User: How can a small helical binder cover a greasy protein surface that is bordered by arginines? The target is a PhiE125 gp8 family phage protein from Alphaproteobacteria.

Target sequence: MRPMLIGAPAIEPVSLADAKSWLREDGGDEDELIQALIVAARMTLEAYTRRFFITQSWRLVFDCWPPSVGASATLRIPFAPFQSVTAIRVFDASDAPQTLNAATYRAPPSMEGGRVSFASAPPAPARARDGIEMDVDVGYGALASDAPQPLRQAMLTLVAHWREYRGDSGDDALPKAVAQLAAPYRRERLL

Starting binder, 64 residues: MLEELFKDILEWAIDMLMEDGDEDDKIFAYMVVSQFKDFFKKYTGKDNEDIDDFIDDLFKEYFN

Folding the sequences together gives this model.
Amino acid sequence: MRPMLIGAPAIEPVSLADAKSWLREDGGDEDELIQALIVAARMTLEAYTRRFFITQSWRLVFDCWPPSVGASATLRIPFAPFQSVTAIRVFDASDAPQTLNAATYRAPPSMEGGRVSFASAPPAPARARDGIEMDVDVGYGALASDAPQPLRQAMLTLVAHWREYRGDSGDDALPKAVAQLAAPYRRERLL
Amino acid sequence: MLEELFKDILEWAIDMLMEDGDEDDKIFAYMVVSQFKDFFKKYTGKDNEDIDDFIDDLFKEYFN
Repeated sequence: MRPMLIGAPAIEPVSLADAKSWLREDGGDEDELIQALIVAARMTLEAYTRRFFITQSWRLVFDCWPPSVGASATLRIPFAPFQSVTAIRVFDASDAPQTLNAATYRAPPSMEGGRVSFASAPPAPARARDGIEMDVDVGYGALASDAPQPLRQAMLTLVAHWREYRGDSGDDALPKAVAQLAAPYRRERLL
Repeated sequence: MLEELFKDILEWAIDMLMEDGDEDDKIFAYMVVSQFKDFFKKYTGKDNEDIDDFIDDLFKEYFN
């Protein structure tokens, strides 16, 4: 499976105004820098927690159905929070997509990842490579307030840290205060 | 200067996700690198051969 970003987050969990208020910044001279640090903080904390903060859309590309589809009519999507499958396309011998009827599968929202259940065997792709496309939405929600407040605070704390120690972050990627705020949201690894 | 910070963040994130990582962590690392490559290009306003090479080396190391 290869993911492709098809819809970036429309907003960040922390606005430029919020960050400037936290930093006590009155002027606009560093607005571009602060905006960049906000994005970097979101990406860093998304990596740390393995969760997407704001609604974004991804296309998952498969060569063929994973074995679980044949074995149990299910497919696991390891992205959280999972919101929905927005489309499934299977490509025929003519490179034409067949869009599956949404009534033929279920994919309920989940905080830990998606599970797609097929009511009946989905068609097999006739295209040898990239025969299946599955579009999904992930994230806590479309609004900044949908992201948990401790994660928004962790972002503010991280932006302030980088602003102060610019280009010299030391030996740790995350300050302890940031990690403590984010740790309850971290997805556990399986053994 | 910011480029150095962003390179350090990217490397840290990839190392963390790929350390004893399962297939889920590898896929998530690919998503992080994809977004970060696009972000660097958008933020810097230009292609940076050193950053592009660094990202390409990370891709080859983890996704060969």

Expert: It has to fit nonpolar side chains against that surface while keeping nearby charges paired or in water. The structures here, and whether a mutation helps, harms or preserves binding, are computed rather than measured. Each binder variant is compared with the best design so far, the reference.

User: Binder F28 rests on target E46, A47, R50 and F52, and binder M31 on target P3, F52, W58 and F79. Would F28L+M31E strengthen the grip?

Expert: No, the predicted grip weakens. L28 meets only target R50 and F79, while E31 sits among the target's aromatic rings, near its E46. Lost ring packing and a buried, repelled charge could both contribute.

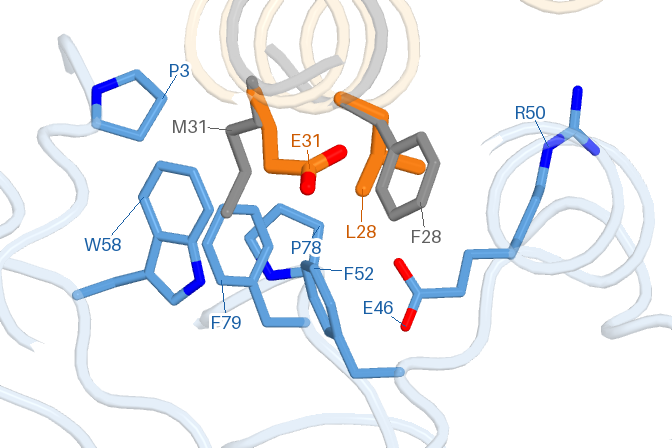
F28L+M31E near target E46, R50, F52 and W58, with old side chains gray, new ones orange and target residues blue. Throughout, dashed lines are the polar contacts of just the one model drawn; the text counts only contacts that most of the models share.

User: Binder I9 touches target T44 and W162. Should I expect I9L to leave binding intact, or change it?

Expert: Expect it to stay intact, so the reference stands. Leucine loses target T44 but keeps W162, apparently enough for a nonpolar residue of the same size.

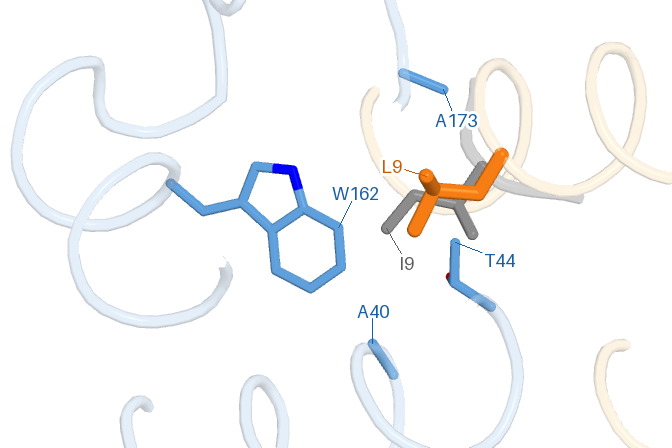
I9L beside target A40, T44 and W162.

User: Binder D24 pairs with target R76 and touches P78, while binder F39 covers target A36, V39 and M43. Does D24E+F39L make the binder stick better?

Expert: Yes, predicted binding improves, and this becomes the reference. The binder shifts, with E24 pairing with target R50 and L39 meeting target V39 and A40. Binder D20 and D22 gain salt bridges to target R189, though the first helix loses some packing. Better charge pairing may explain the gain, but neither mutation is tested alone.

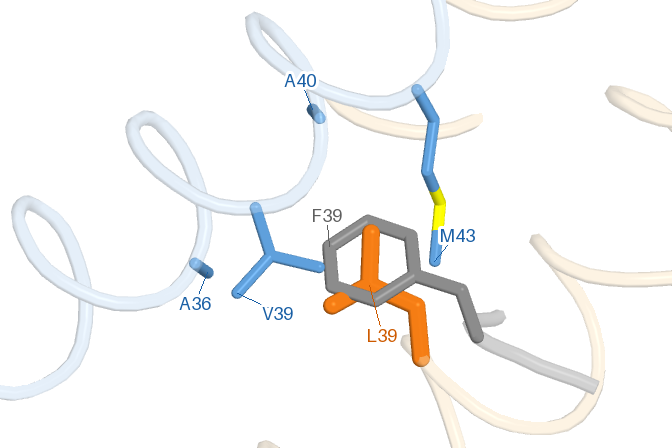
F39L beside target A36, V39, A40 and M43.

User: Binder D8 grazes target Y165, and binder V32 grazes target M43 and A47. Would D8L+V32I tighten the hold?

Expert: No, the modelled hold loosens. L8 finds no lasting partner, and I32 only brushes target M43, E46 and F52. The binder shifts and loses the salt bridges from its D20 and E24, which may be the cost.

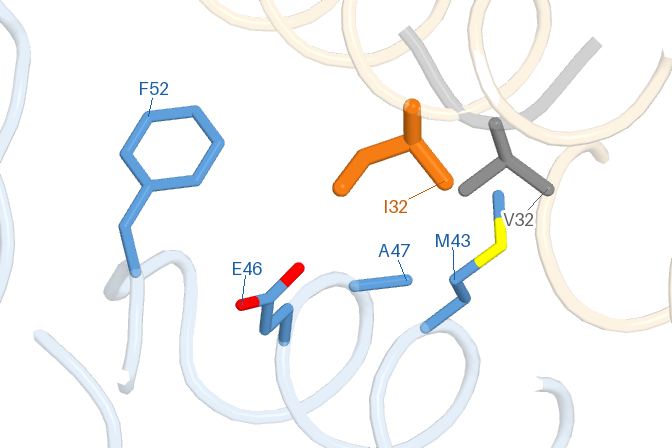
V32I near target M43, E46, A47 and F52.

User: Binder M31 now lies against target A47, F52 and W58. Should M31A preserve binding or alter it?

Expert: Alter it for the better, by prediction, so M31A joins the reference. The binder resettles with A31 against target P3, W58 and F79. The short side chain probably lets the second helix sit more snugly on this patch of rings.

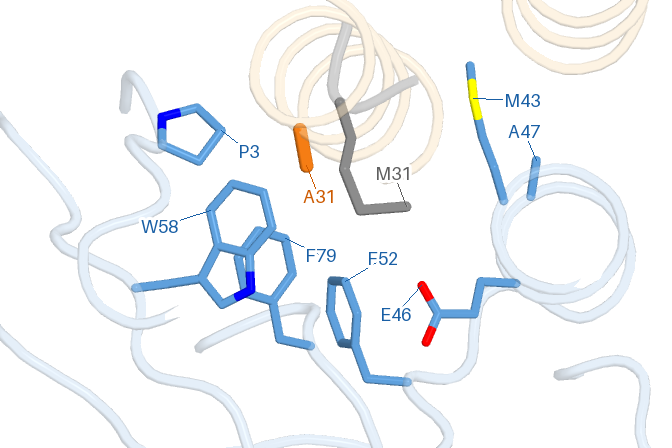
M31A among target P3, F52, W58 and F79.

User: Binder A13 just reaches target A47, and binder Y30 leans on target P3. In your view, does A13T+Y30M improve binding?

Expert: No, computed binding gets worse. T13 skims target T44 and A47, and M30 meets target R2 and P3. Binder M1 and L2 lose their hold on target L33. Either mutation could be responsible.

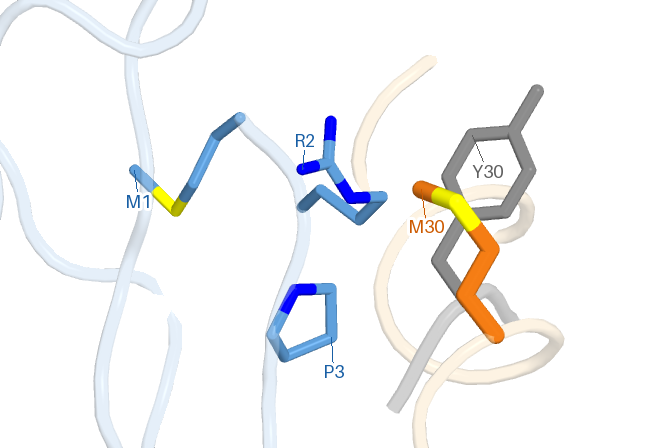
Y30M beside target M1, R2 and P3.

User: Would A13T alone, at that light contact with target A47, strengthen the grip?

Expert: No, it weakens the predicted grip even without Y30M. Threonine again only skims target T44 and A47, and packing along the first helix rearranges. Its branched, polar side chain may suit both the helix and this spot less well than alanine.

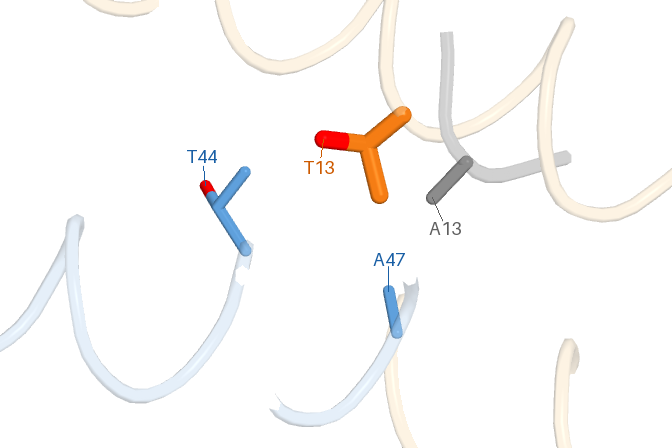
A13T beside target T44 and A47.

User: Binder D22, in the loop, brushes target R189, and binder F28 contacts target E46, R50, F52 and F79. Does D22S+F28L leave binding intact or change it?

Expert: It changes it for the worse in the model. S22 grazes target L190, and L28 keeps only target R50 and F79. Both variants containing F28L suffer, suggesting that the broad ring matters, although neither isolates it.

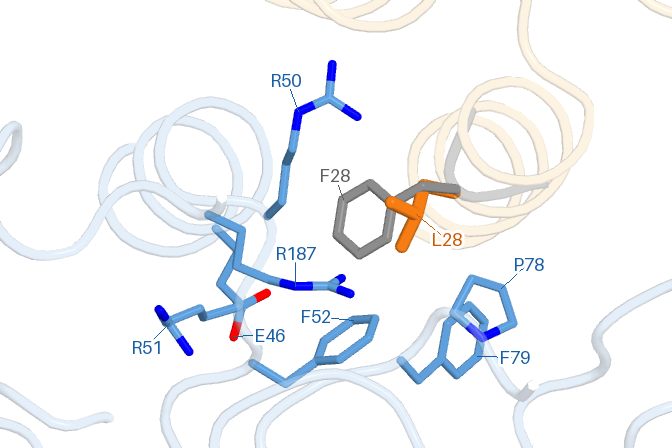
F28L among target E46, R50, F52 and F79.

User: Binder I9 nestles among target A40, M43, T44 and W162. Binder S34 touches target W58 and hydrogen-bonds to the backbone of target L5. Does I9W+S34I stick better?

Expert: No, predicted binding is far worse. W9 hydrogen-bonds to target T44 but loses A40 and W162. I34 keeps target W58 but has no hydroxyl for the backbone bond. Excess bulk and the lost bond are both plausible causes.

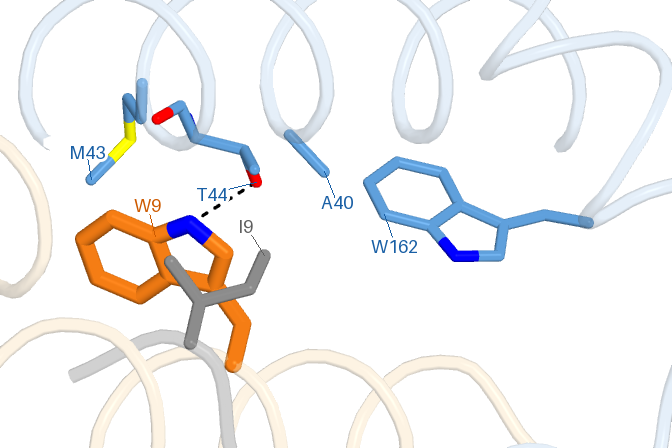
I9W among target A40, M43, T44 and W162.

User: Binder L39 sits on target V39 and M43, and binder Y43 on target A36 and V39. Would L39I+Y43M firm up the hold?

Expert: Yes, modelled binding strengthens, and both mutations enter the reference. I39 keeps the same partners, while the new methionine makes no lasting contact. Binder F6 gains target V39, and binder D38 gains target L5. Neighboring packing may improve, but the contacts at the mutated positions do not explain the gain.

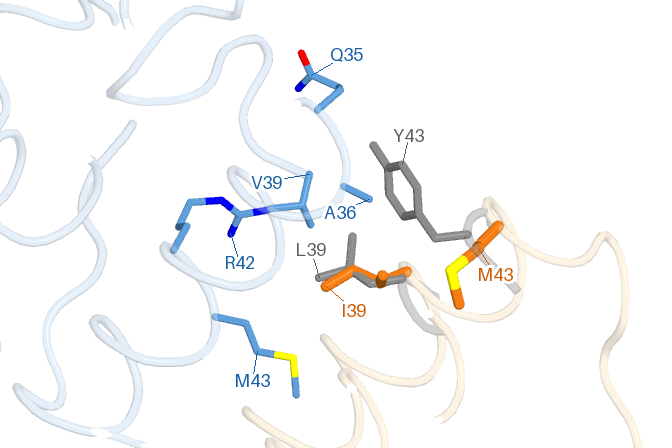
L39I+Y43M near target A36, V39, R42 and M43.

User: Binder L10 touches target M43, and binder D38 touches target L5. Should I expect L10K+D38A to preserve binding or change it?

Expert: Expect a large change for the worse. Neither new side chain holds on to the target, binder F6 loses target V39 and A40, and binder E11 approaches the like-charged target D172. Eroded packing probably matters, though the blame cannot be divided between the mutations.

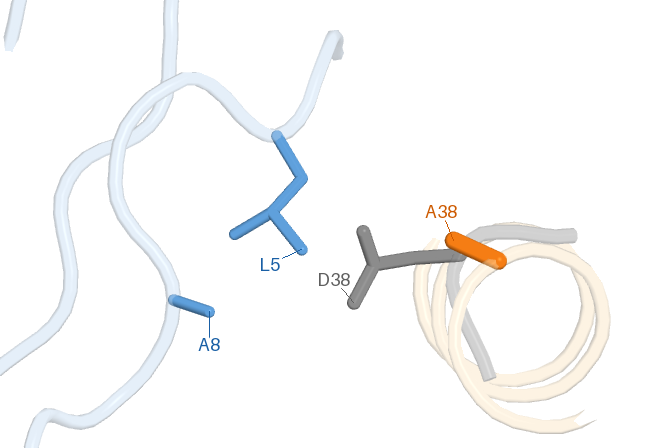
D38A near target L5 and A8.

User: Binder A13 lightly touches target A47, as binder D22 does target R189 and L190. Does A13F+D22V make the binder stick better?

Expert: No, computed binding is much worse. F13 presses on target A47 and V22 on target R189, but the binder shifts and its F6 loses target V39 and M43. Given the result for A13T, I suspect position 13 has little room.

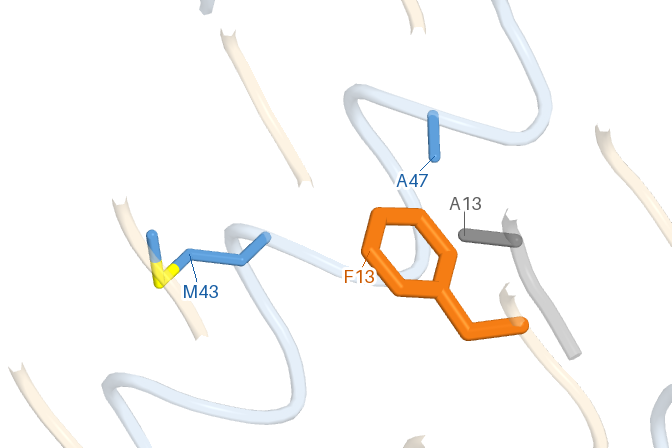
A13F beside target M43 and A47.

User: Binder M1 skims target L33, R166 and G167, and binder D22 still grazes target R189 and L190. Would M1L+D22W strengthen the grip?

Expert: No, predicted binding stays roughly where it is, and the reference stands. L1 has no stable partner. W22 lies against target R189, while binder E24 loses its salt bridge to target R187, so gains and losses may cancel.

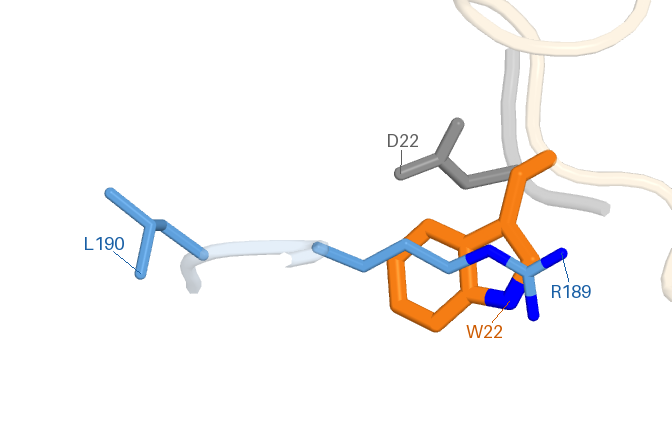
D22W beside target R189 and L190.

User: Binder M1 has those same glancing contacts, and binder L5 rests on target W162. Does M1E+L5P leave binding intact or change it?

Expert: It changes it sharply for the worse in the prediction. E1 makes no lasting contact. P5 touches target L37 and W162, but binder I9 loses that tryptophan. Proline lacks a backbone NH and may distort the first helix, though M1E could contribute.

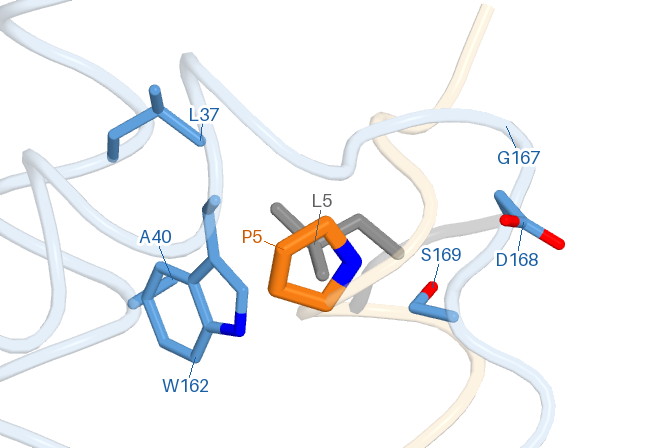
L5P near target L37, A40 and W162.

User: Binder L2 contacts target L33 and A36, while binder E4 has no regular partner. In your view, does L2I+E4D improve binding?

Expert: No, modelled binding is about the same, and neither mutation is kept. I2 retains target A36, and D4 stays off the interface. This end of the helix seems to tolerate conservative swaps.

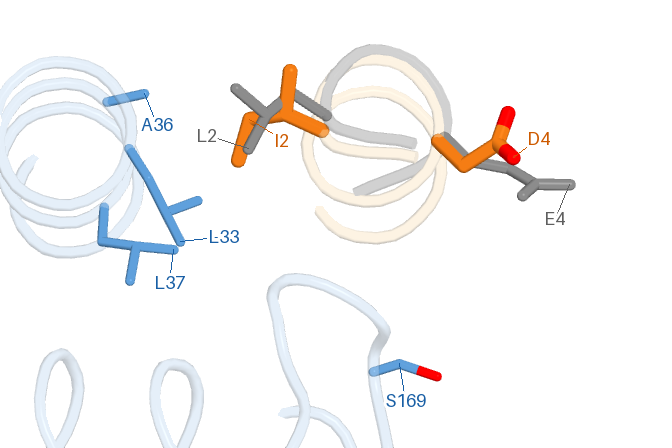
L2I+E4D near target L33, A36 and L37.

User: Binder D25 forms salt bridges with target R50 and R189, and binder A31 fits against target P3, W58 and F79. Would D25R+A31L tighten the hold?

Expert: No, predicted binding is far weaker. No reliable bound arrangement emerges, so there are no new contacts to interpret. R25 would plausibly repel the target's arginines, and L31 may crowd the space that suits alanine.

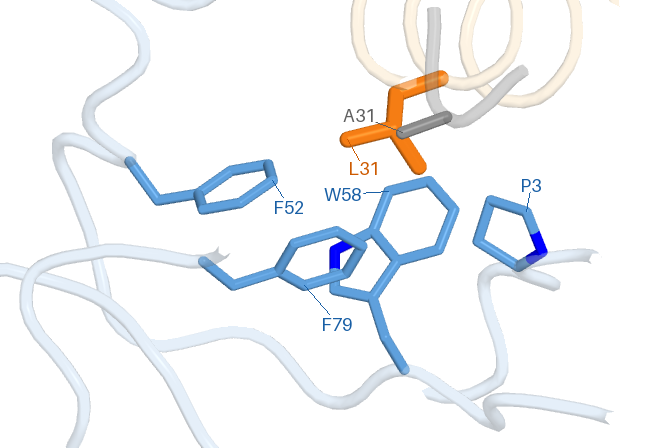
A31L with target P3, F52, W58 and F79.

User: Which design comes out best overall?

Expert: The one carrying D24E+M31A+F39I+Y43M, with position 39 reached by way of leucine. It is predicted to bind far better than the start, and its interface is modelled with confidence.

Final binder: MLEELFKDILEWAIDMLMEDGDEEDKIFAYAVVSQFKDIFKKMTGKDNEDIDDFIDDLFKEYFN

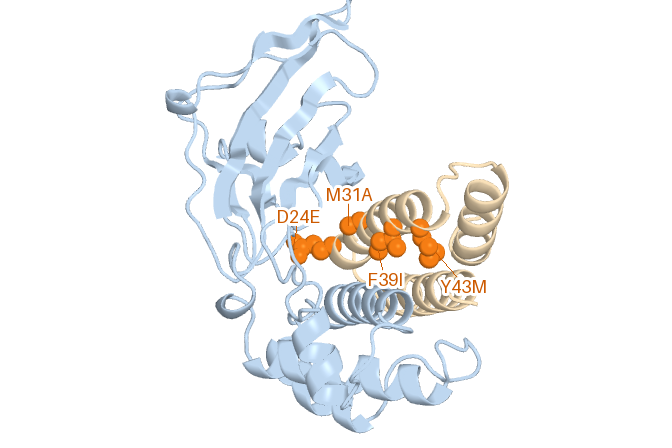
The final complex, with the target pale blue, the binder pale orange and side chains that differ from the start as orange spheres.

User: What does this target want from a binder?

Expert: The predictions favor a close-fitting nonpolar face with an acidic edge. On the first helix, binder L5, F6, I9, L10 and W12 cover the target surface around A40, M43, T44 and W162. On the second, they favor aromatic F28 against target F52 and F79, small A31 against target W58, and aliphatic I39 against target V39 and M43. Of these, alanine at 31 is the only gain shown in isolation.

At the edge, binder E24 pairs with target R76 and R187, and binder D25 with target R50 and R189, while binder S34 offers a hydroxyl to the target backbone.

The predictions disfavor enlarging binder A13. With less certainty, since the mutations come in pairs, they also disfavor proline at binder position 5, a bulky ring at 9, charge at 10 or 31, positive charge at 25, and leucine in place of the ring at 28.